Biochemist: The target is the reductase component of 4-hydroxyphenylacetate 3-monooxygenase from Methylopila: MTAKDKSAARFREAMSRVPMAVHVVTTDGPGGRHGATATAVTSVTDAPPTLLVCLNRTSAIAAKALANGIVAVSTLREDHEPVARAFARSSGGRPDDRFEVGRWERRVTGAPVLVDAIASFEGRVTATHEVGSHVVLMVELDGVIAPETEREGLLYRRRAYASAAEARAADPADA

The starting binder is a nanobody, numbered sequentially along its chain: EVQLVESGGGVVQPGGSLRLSCVASRITYNPDLMAWYRQTPGNQRDWLATITYGGLPYYADSVKGRFTVSRDNAKNTVYLQMNSLRPEDTALYYCRDQSKQYWGQGTLVTVSS

Predicted starting complex, target first:
Amino acid sequence: MTAKDKSAARFREAMSRVPMAVHVVTTDGPGGRHGATATAVTSVTDAPPTLLVCLNRTSAIAAKALANGIVAVSTLREDHEPVARAFARSSGGRPDDRFEVGRWERRVTGAPVLVDAIASFEGRVTATHEVGSHVVLMVELDGVIAPETEREGLLYRRRAYASAAEARAADPADA
Amino acid sequence: EVQLVESGGGVVQPGGSLRLSCVASRITYNPDLMAWYRQTPGNQRDWLATITYGGLPYYADSVKGRFTVSRDNAKNTVYLQMNSLRPEDTALYYCRDQSKQYWGQGTLVTVSS
């Protein structure tokens, strides 16, 4: 194992310990409909409201998001693990039935938005930056939904799904 | 206001090649995500290719291997190299700024014997 391989493995181990919110990133348009489960989503600024999304630059979701120029991000509830799993699968060019899991609607951009997400965001890709295997998409938001009734989020940690409620209910050391 | 101007269209025989150019009208305009589309009468505009500011290209299956998108950021220009042209490639070709959703005026490509 080379020094670079050991460094990459250490990085992945460290990142696996960080609890992350789970989202589904979706798009539709002239490049076609697609969606994928992601954790690499964060806010950038509120002036104007902007997220960033990091995608593997060879992935189908990256190709289609860049072809369409629009993206939606649906942040998953603790009970949305079936949605997260459906959108984490590789389609391999077969007919895509992942959108049959969950209820999806079109709102502002035409990108699919999960109806019962704890929050949803959609907008236009206004800038990109390539870093190694990935492309960073800057997304200026055209629509945001934060439902009145709050629900606990789905987390990803140690390569497993967890509930934010479960983490809060247990001793902090038991997360 | 930004205007996108396509050029390089014309008449070619099947198997021929053309290179299209798309130039932004303002030097202060710095487009990021740019794309090429085409349209035949009575149909929606079909996406062909997208290119990031850094030059990372993406293609529709229908043109992959025959068309190449590229850009020269110093000239504020995006190109579409079209090889092995077929009669079904006859269309009005547009460039688009994907983020601002601005369209060019279009340039006509006709492939006929």
């Amino acid at each position: 194992m080379t020094a670079k391989d050991k460094s990459a493995a250490r990085f992945r181990e460290a990142m696996s310990r960080v609890p992350m919110a789970v989202h589904v990133v979706t798009t539709d348009g002239p490049g076609g409909r697609h969606g994928a489960t992601a954790t690499a989503v964060t806010s950038v600024t509120d002036a104007p409201p902007t997220l960033l999304v990091c995608l593997n630059r060879t992935s189908a979701i990256a190709a289609k998001a860049l072809a369409n120029g629009i993206v939606a991000v649906s942040t998953l509830r603790e009970d949305h693990e079936p949605v997260a799993r459906a959108f984490a699968r590789s389609s391999g060019g077969r007919p895509d039935d992942r959108f049959e899991v969950g209820r999806w609607e079109r709102r502002v951009t035409g990108a699919p938005v999960l109806v019962d997400a704890i929050a949803s965001f959609e907008g236009r890709v206004t800038a990109t930056h390539e870093v190694g295997s990935h492309v960073v998409l800057m997304v200026e938001l055209d629509g945001v939904i934060a439902p009145e009734t709050e629900r606990e989020g789905l987390l990803y940690r140690r390569r497993a799904y967890a509930s934010a409620a479960e983490a809060r209910a247990a001793d902090p050391a038991d997360a | 206001e930004v205007q996108l101007v396509e050029s390089g269209g014309g008449v070619v025989q099947p198997g021929g090649s053309l290179r299209l150019s798309c130039v932004a009208s303002r030097i202060t305009y710095n487009p990021d995500l740019m794309a090429w589309y085409r349209q035949t009468p009575g149909n929606q505009r079909d996406w062909l290719a997208t290119i990031t500011y850094g030059g990372l290209p993406y293609y529709a299956d229908s043109v992959k291997g025959r068309f190449t998108v590229s850009r020269d950021n110093a000239k504020n220009t995006v190109y579409l190299q079209m090889n092995s042209l077929r009669p079904e490639d006859t269309a009005l070709y547009y460039c688009r700024d994907q983020s601002k959703q601005y369209w060019g005026q279009g340039t006509l490509v006709t492939v006929s014997s």

Structural biologist: Every structure and change in binding here is a computed prediction, not a measurement.

Biochemist: What do D32E and L33I, both in CDR1, do to affinity?

Structural biologist: They are predicted to raise it, and this candidate becomes the running best. The binder's Glu32 still touches target Ala127 but gives up the aspartate's hydrogen bonding to target Thr128. Binder Ile33 keeps the leucine's contacts with target Leu66 and Val125 and adds Ala127 and Thr128, while binder Ser99 gains a hydrogen bond to the target's Thr126 backbone. Broader packing may outweigh the polar loss, though neither edit is isolated.

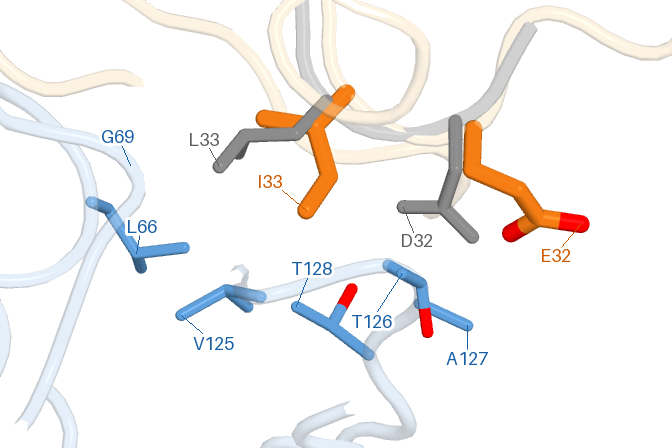
D32E and L33I near target Leu66, Val125, Ala127 and Thr128, with old side chains gray, new ones orange and target residues blue. These views use one predicted model apiece and draw its polar contacts as dashes; the discussion ignores those that don't recur across predictions.

Biochemist: Give a verdict on E32I with Y58W: tighter, looser or the same?

Structural biologist: Much looser, by prediction. The candidate cannot be placed reliably on the target. In the running best, Tyr58 of CDR2 hydrogen-bonds to the target's Arg57 backbone and lies against its helical Ala63 and Leu66. Tryptophan is bulkier and lacks the hydroxyl, which may matter, but E32I could contribute too.

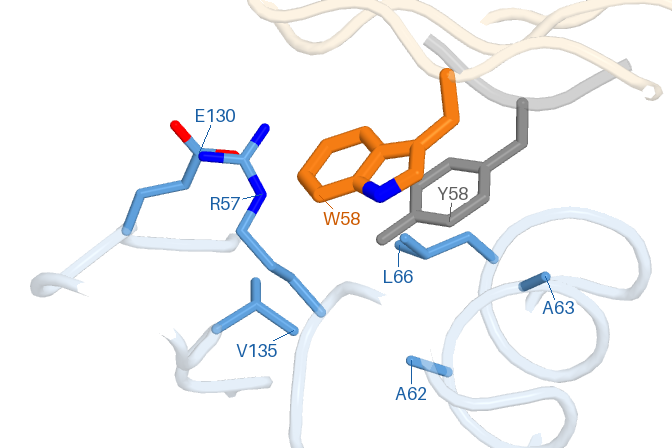
Y58W beside target Arg57, Ala63 and Leu66.

Biochemist: Is binding lower or higher after Q98R, in CDR3?

Structural biologist: Predicted binding is far lower. The binder's Gln98 hydrogen-bonds to the backbone of target Ala67, and with arginine no dependable complex emerges. A longer, charged side chain may be hard to accommodate against that helix.

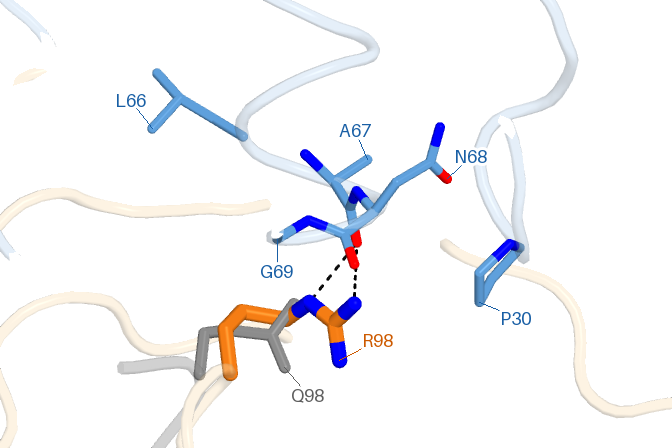
Q98R near target Pro30, Leu66, Ala67 and Asn68.

Biochemist: How does Y53R, in CDR2, affect affinity?

Structural biologist: It has no discernible computed effect, so the running best keeps tyrosine. The binder's Tyr53 only grazes target Thr128, and arginine finds no lasting partner, which suggests this side chain contributes little.

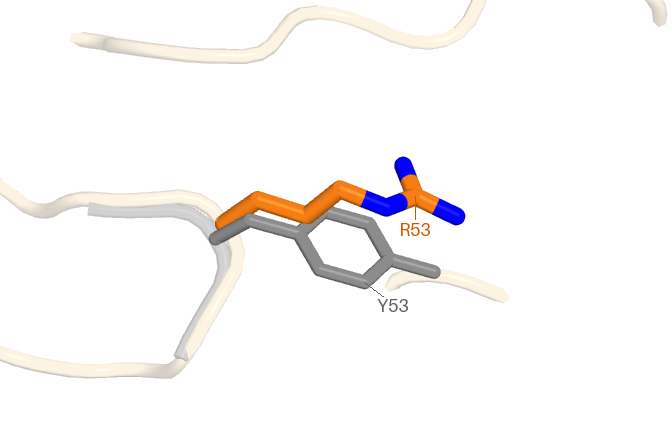
Y53R, with no target residue close enough to be drawn.

Biochemist: Does E32M with Q101D weaken binding?

Structural biologist: Yes, in the model it does. Binder Met32 touches target Ala127 as glutamate does, while Asp101 in CDR3 loses a glancing contact with target Arg124. Some packing appears elsewhere, but binder Ile33 leaves target Leu66, and binder Thr50 and Gln98 lose hydrogen bonds to the target backbone at Leu66 and Ala67. A poorer hold on that helix could be the cause, through either edit.

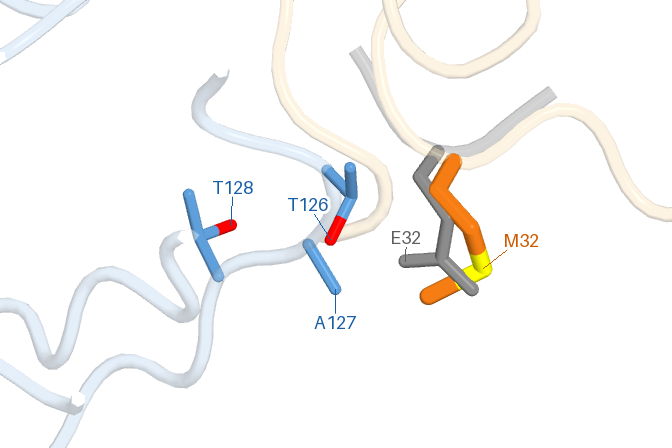
E32M beside target Thr126, Ala127 and Thr128.

Biochemist: After G54T, in CDR2, how well does the nanobody bind?

Structural biologist: Less well, the prediction says. The binder's Gly54 hardly reaches target Glu130, whereas threonine hydrogen-bonds to it, and binder Tyr37 gains a bond to the target's Ala67 backbone. However, binder Thr52 loses its own bond to Glu130, so the new donor may displace a better one.

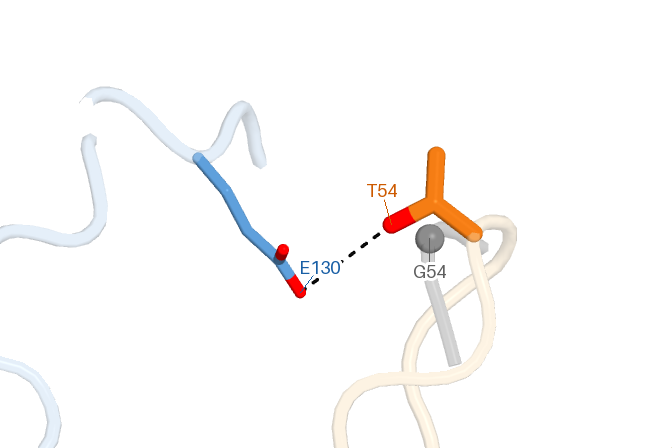
G54T beside target Glu130.

Biochemist: What do T52I and Y58F together do to affinity?

Structural biologist: They reduce the predicted affinity. Each removes a hydroxyl from CDR2. Binder Ile52 rests against target Leu66, Thr128 and Glu130 without the hydrogen bond to Glu130. Binder Phe58 stays against target Ala63 and Leu66 without the bond to the Arg57 backbone. Packing apparently fails to replace those polar links.

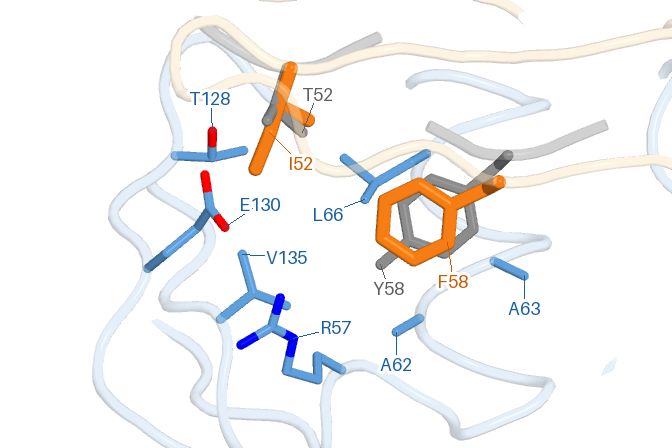
T52I and Y58F among target Arg57, Ala63, Leu66, Thr128 and Glu130.

Biochemist: And T52I alone: tighter, looser or the same?

Structural biologist: Looser, as modelled. Isoleucine again adds contact with target Leu66 but cannot donate a hydrogen bond to target Glu130, and binder Thr50 loses its bond to the Leu66 backbone. As with G54T, the result suggests that the link from binder Thr52 to the carboxylate is worth keeping.

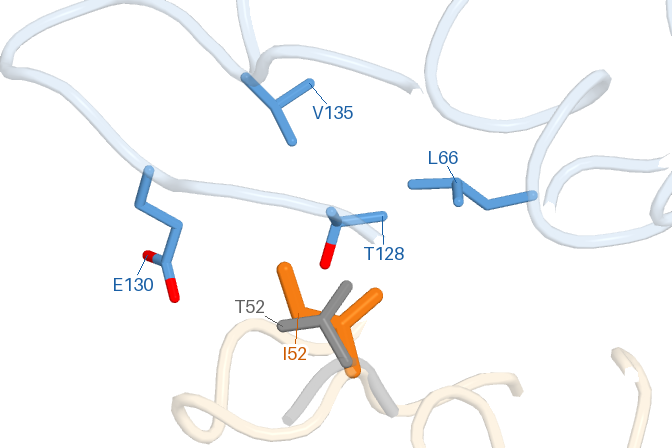
T52I near target Leu66, Thr128 and Glu130.

Biochemist: Is binding lower or higher after T52N?

Structural biologist: Much lower in the prediction, with no trustworthy bound arrangement. Asparagine can donate hydrogen bonds, so polarity alone seems insufficient. Threonine's compact, branched shape may be what lets it touch target Thr128 while presenting a hydroxyl to Glu130.

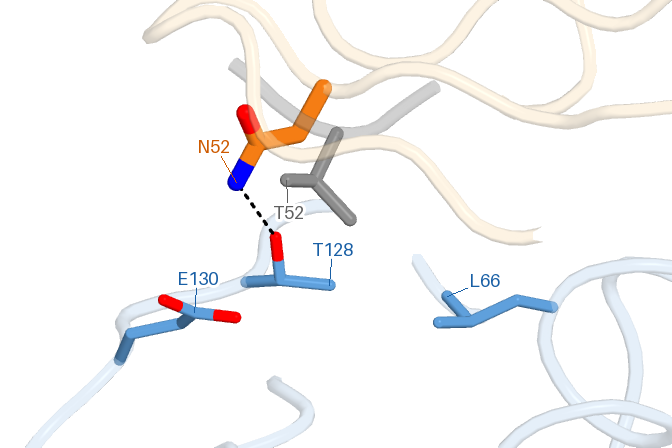
T52N near target Leu66, Thr128 and Glu130.

Biochemist: What is the effect of Y53W with L56Y, both in CDR2?

Structural biologist: Computed affinity decreases. Binder Trp53 still only brushes target Thr128, and binder Tyr56 meets target Arg57 and Glu130 as leucine does, so the local contacts don't explain it. Farther away, binder Tyr37 leaves target Pro30 and binder Ser99 loses its bond to the target's Thr126 backbone, perhaps reflecting a shifted fit.

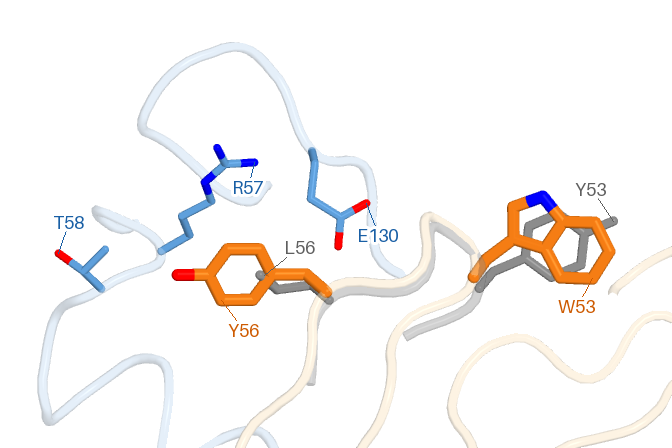
Y53W and L56Y with target Arg57, Thr58 and Glu130.

Biochemist: Does Y58F on its own weaken binding?

Structural biologist: Yes, the predicted loss is large. The ring keeps target Ala63 and Leu66 and adds Ala62, but the hydrogen bond to the target's Arg57 backbone disappears, as does binder Thr50's bond to Leu66. This points to the tyrosine hydroxyl as important. The contacts don't explain why the loss is milder alongside T52I.

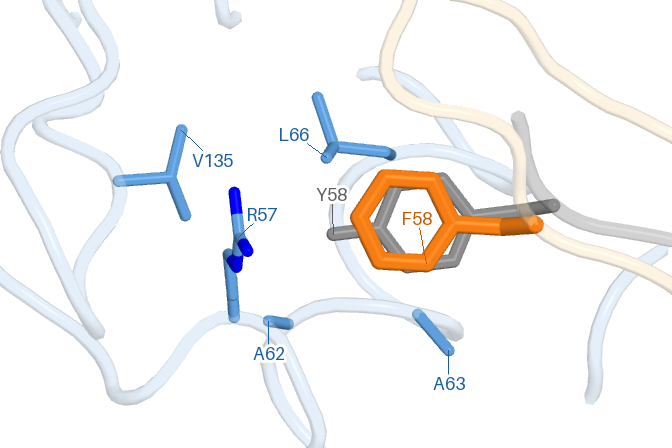
Y58F beside target Arg57, Ala62, Ala63 and Leu66.

Biochemist: How well does a candidate with Y58T and Q101L bind?

Structural biologist: It is expected to bind far less well, and it finds no convincing position on the target. Threonine has a hydroxyl but probably cannot carry it to the target's Arg57 backbone. The binder's Gln101 only skims target Arg124, so Y58T is the likelier cause, though the pair doesn't establish that.

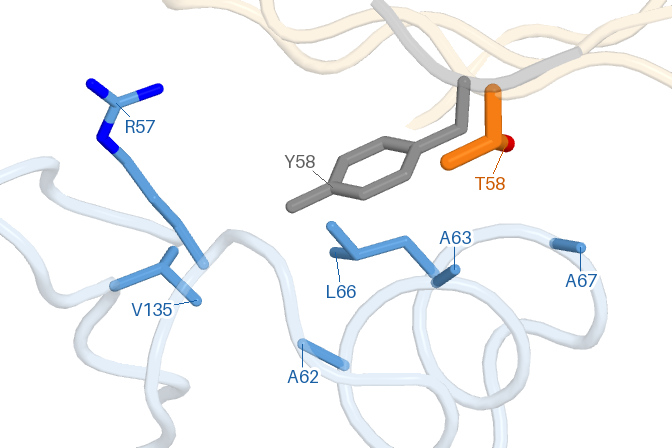
Y58T near target Arg57, Ala63 and Leu66.

Biochemist: What do N30R, in CDR1, and S99A, in CDR3, do to affinity?

Structural biologist: They raise it in the model, and both join the running best. Binder position 30 has no stable target contact before or after. Binder Ala99 still touches target Thr126 but loses serine's hydrogen bond to its backbone, while binder Glu32 gains contact with Thr126. These changes don't clearly explain the gain, and neither edit can take sole credit.

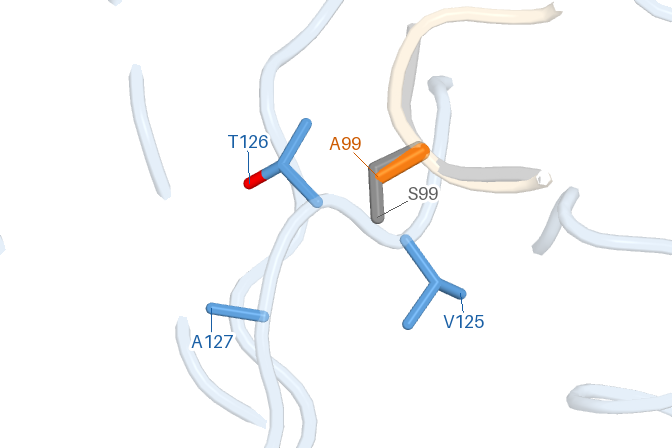
S99A beside target Val125, Thr126 and Ala127.

Biochemist: Your verdict on Y58D with Q101Y: tighter, looser or the same?

Structural biologist: Far looser by prediction, with no reliable complex to inspect. Aspartate removes the ring that covers target Ala63 and Leu66 and brings a charge to that nonpolar patch, a plausible penalty. Any part played by binder Tyr101, replacing a faint contact with target Arg124, is unresolved.

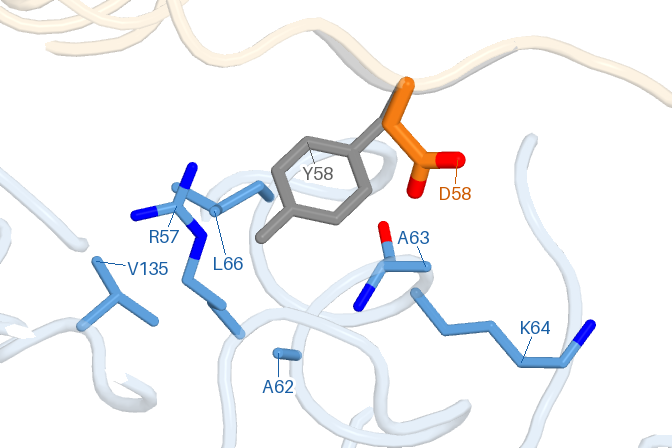
Y58D laid onto the earlier design's pose, near target Arg57, Ala63 and Leu66.

Biochemist: Is binding lower or higher after T52F?

Structural biologist: Modelled binding is far lower, and the nanobody's placement is uncertain. Phenylalanine cannot reproduce threonine's hydrogen bond to target Glu130, and its ring may be too large for the space beside target Leu66 and Thr128.

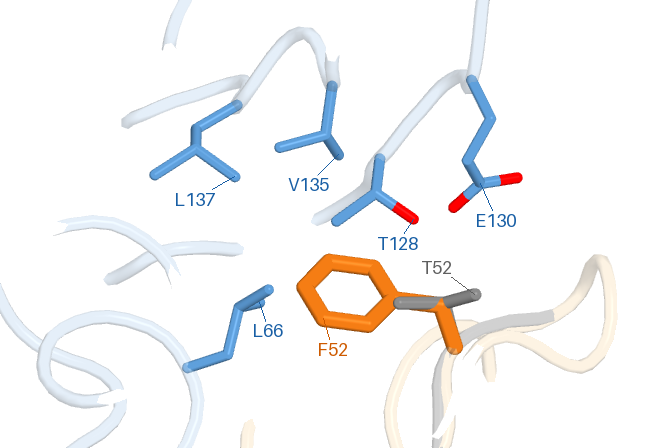
T52F laid onto the earlier design's pose, near target Leu66, Thr128 and Glu130.

Biochemist: How does Q98S affect affinity?

Structural biologist: Predicted affinity increases, and the edit enters the running best. Where glutamine hydrogen-bonds to the target backbone at Ala67, binder Ser98 reaches that of Leu66 as well. Binder Tyr37 also bonds to the Ala67 backbone, and binder Tyr58 and Arg96 gain packing against target Arg57 and Pro30, respectively. Binder Trp47 leaves Pro30, and binder Ala99 leaves target Thr126. A short polar side chain may seat the helix better, which would also fit the Q98R result.

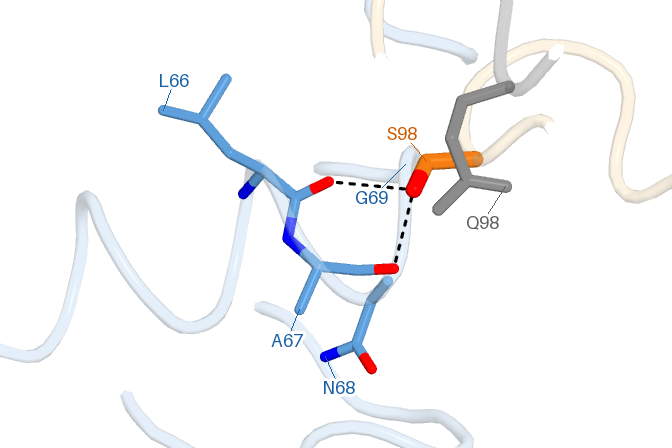
Q98S beside target Leu66, Ala67, Asn68 and Gly69.

Biochemist: Does Y58T with Q101D weaken binding?

Structural biologist: Yes, greatly, according to the prediction. Binder Thr58 retains target Ala63 but loses Arg57 and Leu66, and binder Asp101 drops a marginal contact with target Ile70. Binder Arg96 also loses target Pro30 and its hydrogen bonds to the Ala67 and Asn68 backbone. Losing tyrosine's reach is a likely cause, though Q101D may add to it.

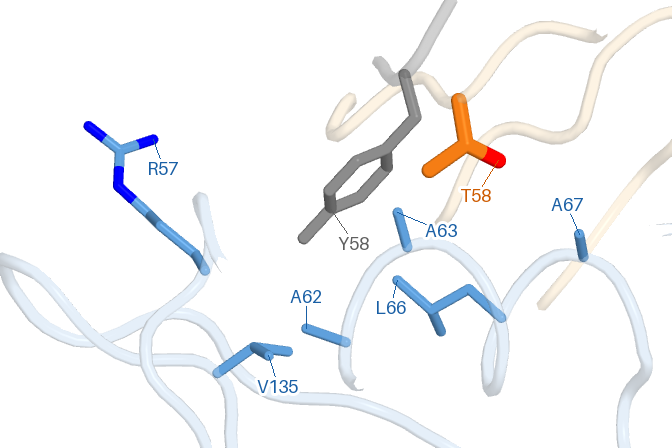
Y58T with target Arg57, Ala63, Leu66 and Ala67.

Biochemist: After Y58F and S98N, how well does it bind?

Structural biologist: Far less well than the running best, as computed. Binder Asn98 preserves serine's bonds to the target backbone at Leu66 and Ala67, but binder Phe58 loses target Arg57, and binder Arg96 again lets go of target Pro30, Ala67 and Asn68. Y58F is costly by itself, so this says little about asparagine.

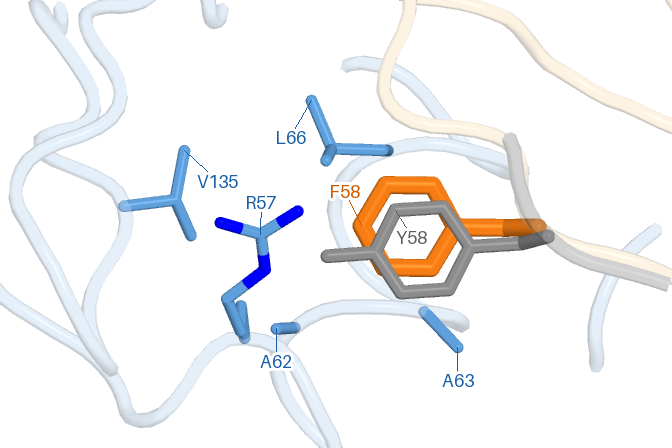
Y58F with target Arg57, Ala62, Ala63 and Leu66.

Biochemist: Which design is best overall?

Structural biologist: The one carrying N30R, D32E, L33I, Q98S and S99A. It is predicted to bind far better than the starting nanobody, and its interface is modelled with confidence: EVQLVESGGGVVQPGGSLRLSCVASRITYRPEIMAWYRQTPGNQRDWLATITYGGLPYYADSVKGRFTVSRDNAKNTVYLQMNSLRPEDTALYYCRDSAKQYWGQGTLVTVSS

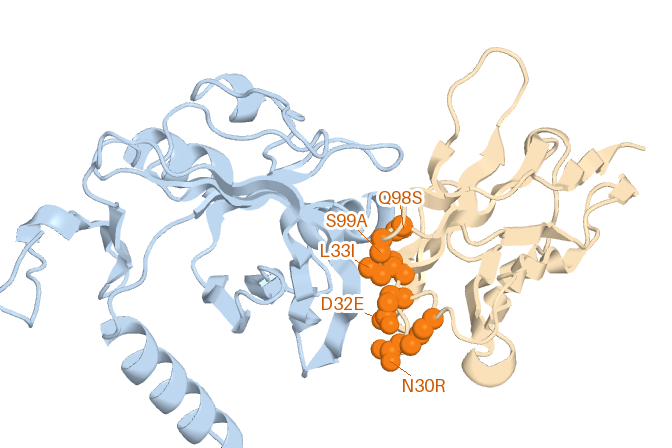
The whole final complex, with the target pale blue, the binder pale orange and side chains that differ from the start as orange spheres.

Biochemist: So what does this target want from a binder?

Structural biologist: The predictions favor hydrogen bonds to the target backbone at Arg57 and from Leu66 to Asn68, with packing around its Pro30, Leu66 and the strand from Val125 to Thr128. On the binder, they favor tyrosine at 58, for both ring and hydroxyl, threonine at 52 facing target Glu130, and a small polar serine at 98, with binder Tyr37 and Arg96 also holding the helix. Glutamate at 32 with nonpolar isoleucine at 33, and arginine at 30 with alanine at 99, are supported only as pairs.

They disfavor replacing binder Tyr58 or Thr52, even with similar residues, putting arginine at 98, or adding a threonine at 54 that may compete for target Glu130. Extra packing appears to be a poor trade for the hydroxyls at 52 and 58.